The modelled binding surface on the target, an excinuclease ATPase subunit from Campylobacter, spanned a set of strands, one face of a helix and the adjoining loops. The binder was a helical minibinder of 91 residues. All structures and binding outcomes were computational estimates, and none was measured.

Target sequence: MKKILVLLALIAAVSNAEEFFELSIDEALKSPLASEYILPDVKVEFGNGYKGDIITNAVASRKERGDVGAKKQKCEKAFLDAVNAFQRRVKKEHGSKVVNLVSFLYGKEFSSKTHYQCLYTNKFTVRLKGDIAR

Starting binder sequence: MSAAQRVAARAFRYIDEFIRRVERARTAEERQALADELKAVVVELMAESRGLIIYDVFYDAYDDLDDPPHLYMLLEDLKDGLLDKLDRHFQ

Structure prediction before any mutation:
Amino acid sequence: MKKILVLLALIAAVSNAEEFFELSIDEALKSPLASEYILPDVKVEFGNGYKGDIITNAVASRKERGDVGAKKQKCEKAFLDAVNAFQRRVKKEHGSKVVNLVSFLYGKEFSSKTHYQCLYTNKFTVRLKGDIAR
Amino acid sequence: MSAAQRVAARAFRYIDEFIRRVERARTAEERQALADELKAVVVELMAESRGLIIYDVFYDAYDDLDDPPHLYMLLEDLKDGLLDKLDRHFQ
Repeated sequence: MKKILVLLALIAAVSNAEEFFELSIDEALKSPLASEYILPDVKVEFGNGYKGDIITNAVASRKERGDVGAKKQKCEKAFLDAVNAFQRRVKKEHGSKVVNLVSFLYGKEFSSKTHYQCLYTNKFTVRLKGDIAR
Repeated sequence: MSAAQRVAARAFRYIDEFIRRVERARTAEERQALADELKAVVVELMAESRGLIIYDVFYDAYDDLDDPPHLYMLLEDLKDGLLDKLDRHFQ
């Protein structure tokens, strides 16, 4: 059963191997992909700090398959896609903007006005938590 | 109601039940048992969703189900993915 033992060892190594990246929000918003995802009429405020009225909160998670060597492009696409989901939610809820938008991997908030987190396991994941303002 | 909406509605009931069960799980063995149960459910939902816009959401969940320490995140992400596909397609 050597093939089974090698497979189990490979599965265990993969399940324990993960990488976190902190990537620039500004670089993502300035990337060539941003025009495909970002709604220019919906404001987004990154990081905690908004004190006004909140309609609702949400979580958006987006995943991209790819080689670990393409992390910047894949993470940026996943991030822009997740931001787009919040912007569409603003329109659906008739809100004013997205606020308090933070990274939310493994149930842990990462609040930054400049960076987001991207997780690599067997694919790239960006997970955001945020609020829809009145 | 579309076929995708019907399959997703059934999936939402399973997801909500499993989230409550994951919140109560205390051991790795309990989490693994939940992951195994969920994997069987996802396989069936994936088969029912063949050719529908939500198929890829179940495929991604199936691919991720071998990592039980992340099960709560996976369940929330599965729910989010289904809602996103329906919103983009039926808004």

Each mutant carried several binder substitutions and was compared with the baseline, the best design up to that point. The starting design, for which no reliable binding pose was found, was the first baseline.

The first mutant, D63→L in helix 3 with D84→Q in helix 4, was predicted to be harmful. It removed two negative charges, but neither it nor the baseline had a dependable pose, so contacts could not explain the difference.

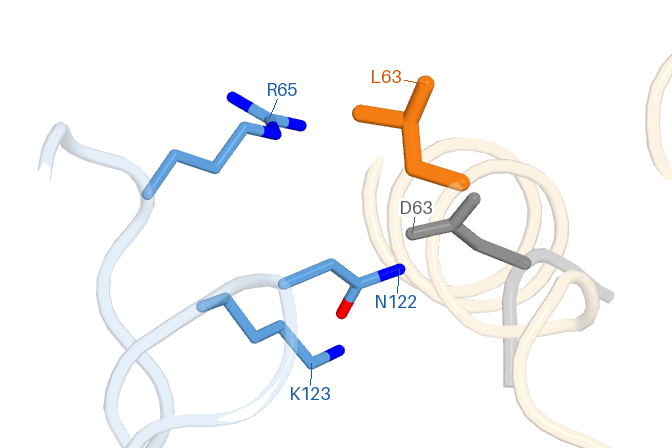
D63→L near target R65, N122 and K123, with the old side chain gray, the new one orange and target residues blue. Each close-up shows one of several predicted models, with close polar atoms joined by dashes; only those that persist from model to model count as bonds in the text.

Combining D63→E, H70→F, D77→N and D87→G gave a predicted loss. Two helix 4 carboxylates were removed and a loop histidine became more hydrophobic, while the binder's placement remained uncertain.

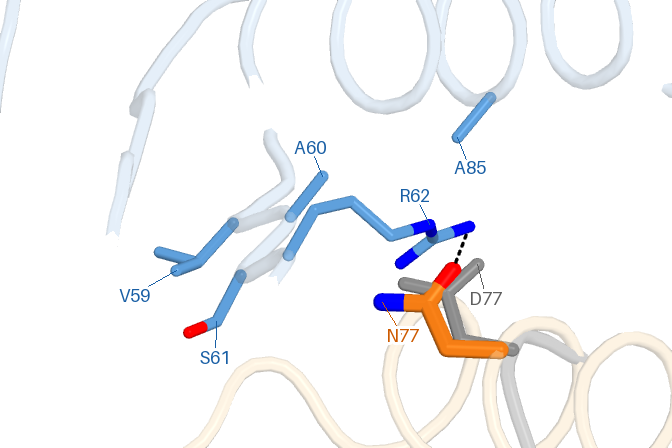
D77→N near target V59, A60, S61 and R62, with the old binder laid onto the new pose.

The pair D63→W and D77→L was inferior by the score. Exchanging these acids for hydrophobic side chains produced no trustworthy interface either, and the starting design was retained.

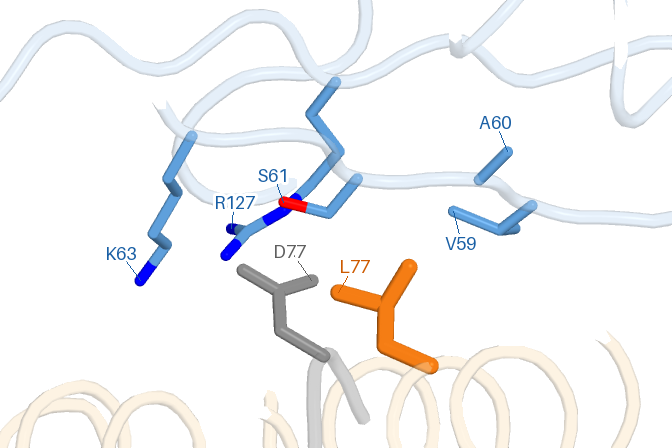
D77→L near target V59, S61, K63 and R127.

D60→Y with D80→E brought a large predicted gain and became the baseline. The binder now had a well-defined pose on a surface rich in lysine and arginine. In helix 3, Y60 lay against target K63, R65 and K123 and hydrogen-bonded to R65, including its backbone. In helix 4, E80 rested on target V59 and A60, hydrogen-bonded to the backbone of S61 and formed a salt bridge with R62. A tyrosine ring can cover the aliphatic stems of basic residues, and glutamate reaches one methylene further than aspartate. Either property may have helped, since the substitutions were not separated.

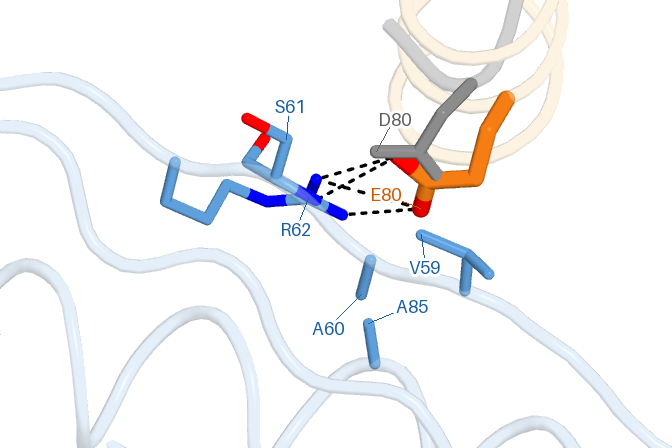
D80→E near target V59, A60, S61 and R62.

The mutant carrying D64→E, E80→N, D84→N and D87→E was predicted to be strongly deleterious, and the pose was no longer reliable. All four original acids had formed salt bridges: D64 with target K63 and K123, E80 with target R62, D84 with target R62 and R88, and D87 with target R88. Asparagine lacks the charge for such pairing, so removing both of these partners of target R62 was a plausible cause, although the two lengthened acids may also have fitted poorly.

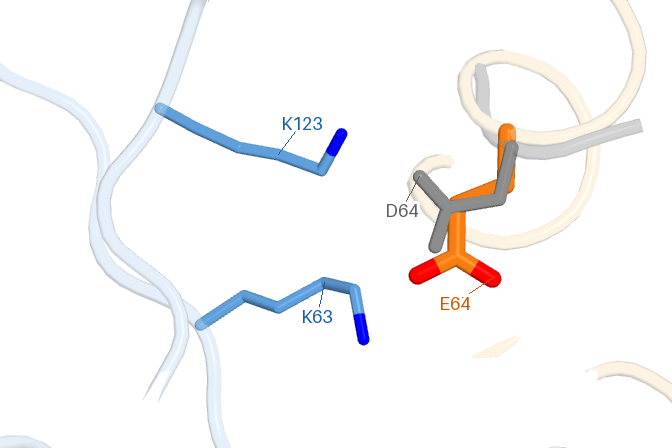
D64→E near target K63 and K123, with the mutant laid onto the baseline pose.

Y60→R together with E80→M led to a large predicted loss and left no clear binding mode. Arginine would have put a positive charge where the tyrosine had lain among three basic target residues. Methionine could reproduce neither the salt bridge of E80 to target R62 nor its hydrogen bond to the target backbone.

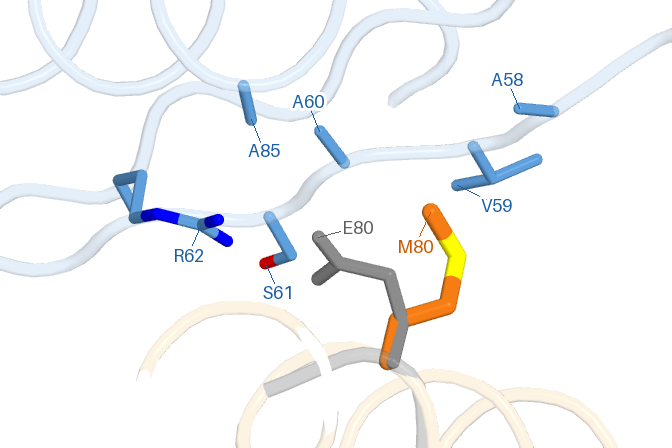
E80→M near target V59, A60, S61 and R62, with the mutant laid onto the baseline pose.

The set H70→M, M73→D, D77→Y and D84→H was far inferior by the score, with no dependable pose. Binder H70 and M73 had both contacted target Y106, and M73 also touched target R127. D77 had sat against target S61 and paired with R127. Losing that salt bridge and those of D84 probably contributed, though disturbed packing around target Y106 could not be excluded.

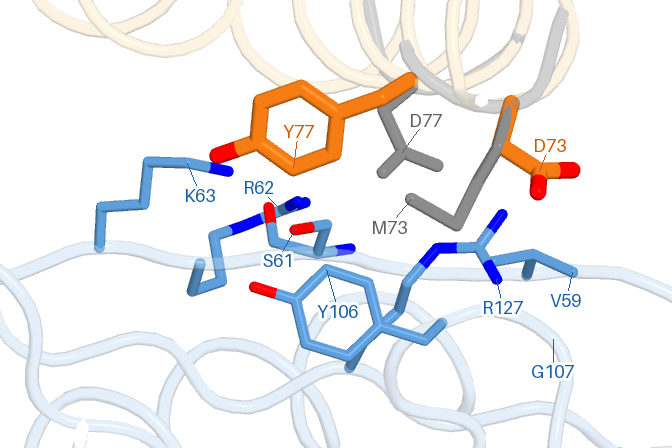
M73→D and D77→Y near target S61, Y106 and R127, with the mutant laid onto the baseline pose.

D77→E with E80→D was predicted to be very harmful, and the binder could no longer be placed with confidence. The original acids had paired with target R127 and R62, respectively. Net charge was unchanged, which suggested that the reach of the carboxylates mattered as well as their sign.

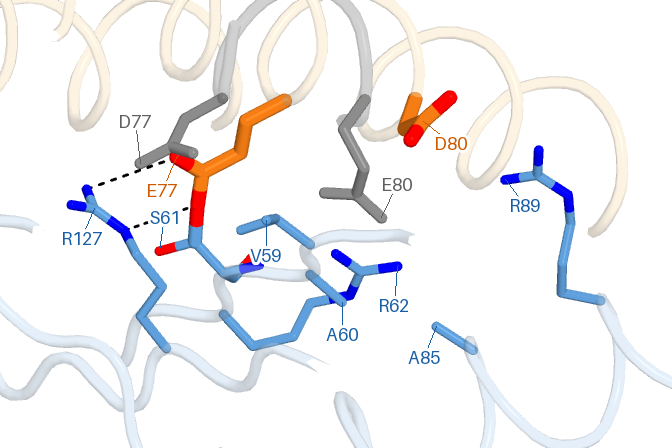
D77→E and E80→D near target S61, R62 and R127.

The combination Y59→F, D63→Q, Y72→L and L74→N was predicted to be beneficial and was carried forward. F59 kept the packing of Y59 on target R65, so the hydroxyl appeared dispensable. D63 had only grazed target N122 and K123, whereas Q63 lay against K123, and binder Y60 gained a contact with target E64. Positions 72 and 74 in helix 4 made no persistent target contact before or after. These small changes did not clearly account for the gain.

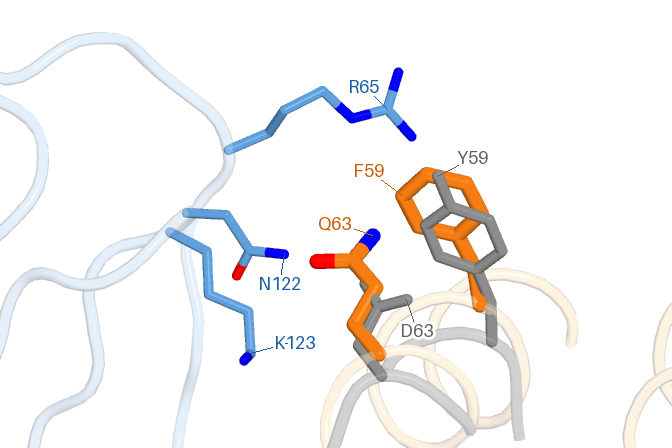
D63→Q and Y59→F near target R65, N122 and K123.

A mutant with Y60→K, M73→F, D77→E and R88→K showed a large predicted loss and lacked a credible pose. Lysine at 60 risked repulsion from the target's basic cluster, and phenylalanine at 73 put a rigid ring against target Y106 and R127. The longer acid at 77 may have upset the hydrogen bond to target S61 and the salt bridge to R127. Binder R88 had paired with target D81 while lying close to the like charges of target R62 and R88, so the effect of its replacement was hard to judge.

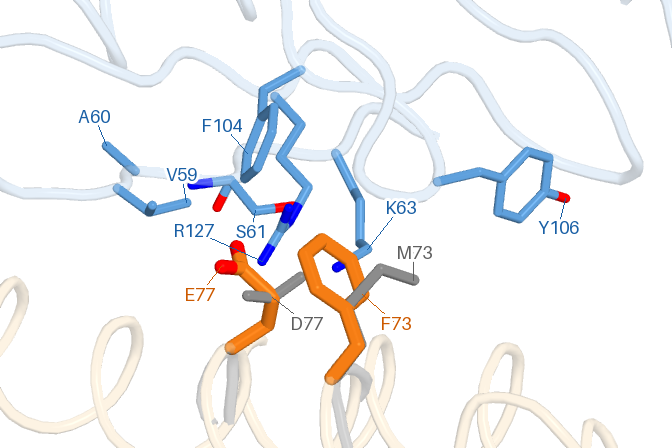
D77→E and M73→F near target S61, Y106 and R127, with the mutant laid onto the baseline pose.

The double substitution Y60→W and E80→W was predicted to be severely deleterious, and the pose became uncertain. Tryptophan kept an aromatic ring at 60 but changed its size and hydrogen-bonding geometry beside target R65. At 80 it removed the charge that had paired with target R62 and may have crowded target A60.

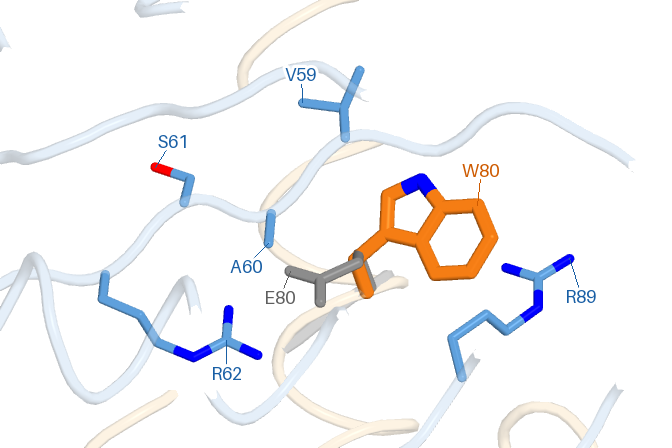
E80→W near target V59, A60, S61 and R62, with the mutant laid onto the baseline pose.

D67→N with M73→E was superior by the score and replaced the baseline. In the binder loop, D67 had made only marginal contact with target Y106, whereas N67 hydrogen-bonded to it. E73 preserved the methionine's packing on target Y106 and R127, while adding a salt bridge to R127 and hydrogen bonds to the backbone of Y106 and G107. Glutamate thus seemed to offer similar reach with a tip suited to polar partners, although the credit could not be divided between the two substitutions.

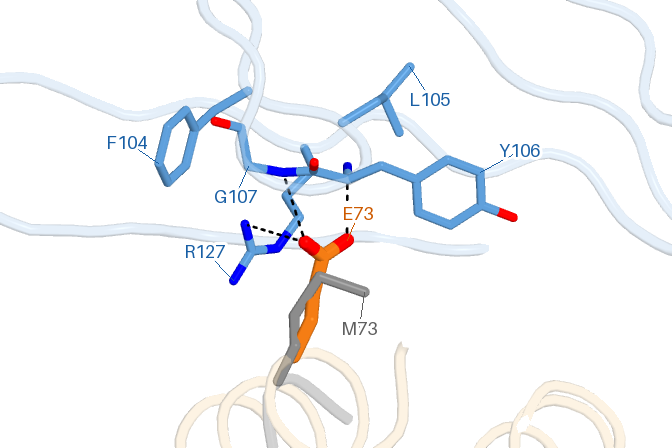
M73→E near target Y106, G107 and R127.

Together, Y60→D, Q63→K, E73→M and E80→D were predicted to be harmful, although a pose persisted. D60 touched only target K123, giving up the tyrosine's contacts with target K63 and R65, and binder K63 lay against target N122. M73 kept its packing but lost the glutamate's hydrogen bonds and salt bridge. D80 still engaged target S61 and R62 but no longer contacted A60, showing that the shorter acid could make the polar contacts in this background. A new salt bridge from binder E76 to target R127 and new packing of binder D77 on target K63 apparently did not compensate.

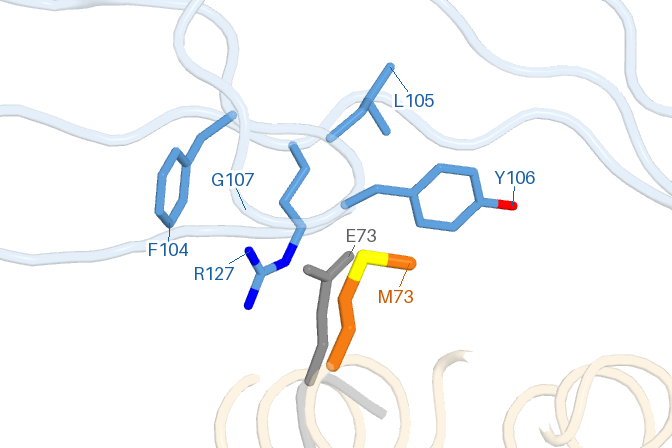
E73→M near target Y106, G107 and R127.

F59→K with Q63→R resulted in a predicted loss. The packing of F59 on target R65 disappeared, and binder position 63, previously in light contact with target N122 and K123, now also placed a positive charge near R65. Repulsion from both new side chains and loss of the ring were likely causes, despite a salt bridge gained between binder E76 and target R127.

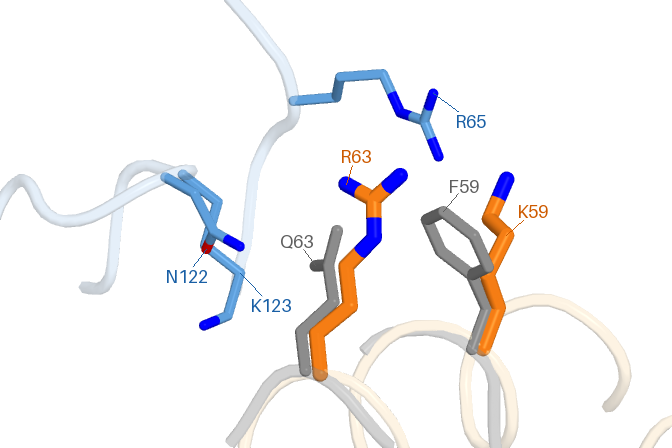
Q63→R and F59→K near target R65, N122 and K123.

The mutant bearing D64→E, D77→K, D84→L and R88→K was predicted to be highly deleterious and had no reliable pose. Lysine at 77 reversed the charge facing target R127, and leucine at 84 could not maintain the salt bridges to target R62 and R88. These changes seemed more disruptive than the two that conserved charge, but none was tested alone.

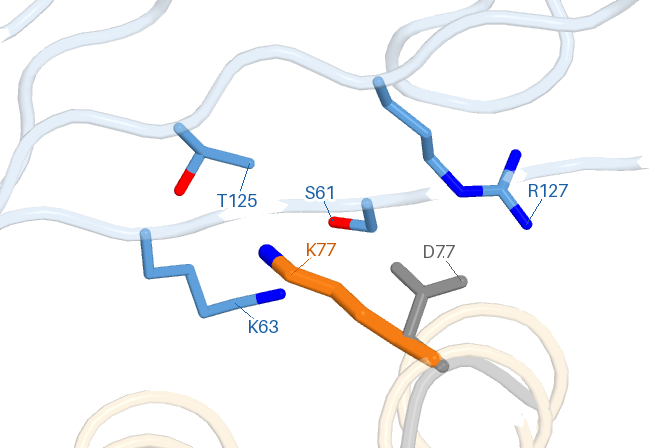
D77→K near target S61, K63 and R127, with the mutant laid onto the baseline pose.

Y60→R, E73→F, D84→K and D87→S produced a large predicted loss, leaving the binding mode undefined. The mutant removed acids that had paired with target R127, R62, R88 and K92, along with the tyrosine at target R65. It also introduced two positive charges facing basic residues, so both lost attraction and added repulsion probably contributed.

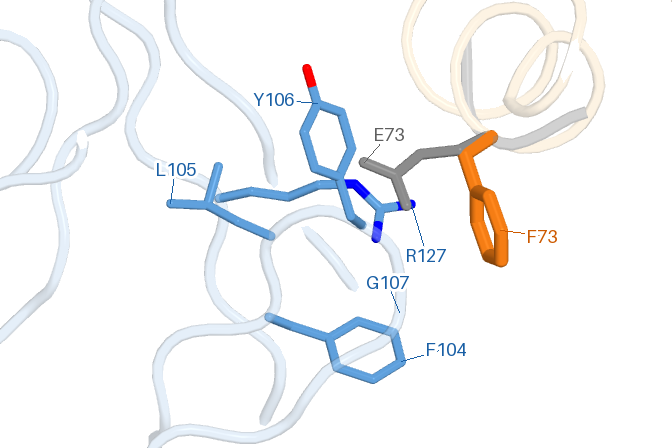
E73→F near target Y106, G107 and R127, with the mutant laid onto the baseline pose.

The best design overall carried Y59→F, D60→Y, D63→Q, D67→N, Y72→L, M73→E, L74→N and D80→E. It was far superior to the start by the score and had a confidently predicted interface.

Final binder sequence: MSAAQRVAARAFRYIDEFIRRVERARTAEERQALADELKAVVVELMAESRGLIIYDVFFYAYQDLDNPPHLLENLEDLKEGLLDKLDRHFQ

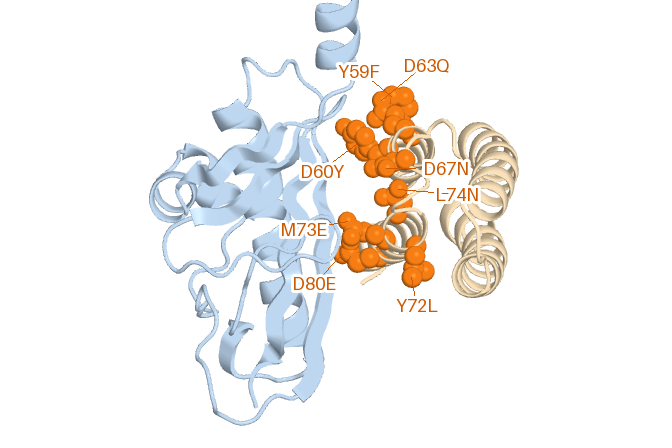
The final complex, with the target pale blue, the binder pale orange and side chains differing from the start as orange spheres.

For this target, the predictions favored a row of acids along binder helix 4: E73 and D77 at target R127, E80 at target R62, D84 between target R62 and R88, and D87 at target R88 and K92. Glutamate was preferred at 73 and 80, where it also hydrogen-bonded to the target backbone, and aspartate at 77. In helix 3, they favored an aromatic ring at 59 against target R65, tyrosine at 60 across target K63, R65 and K123, and aspartate at 64 paired with those two lysines. In the loop, N67 and H70 supplied a hydrogen bond and packing at target Y106. The predictions disfavored positive charges at binder positions 59, 60, 63, 77 and 84, neutral or bulky replacements of the salt-bridging acids, and tryptophan at 60. Because the substitutions were always made in groups, these preferences remained inferences from combinations.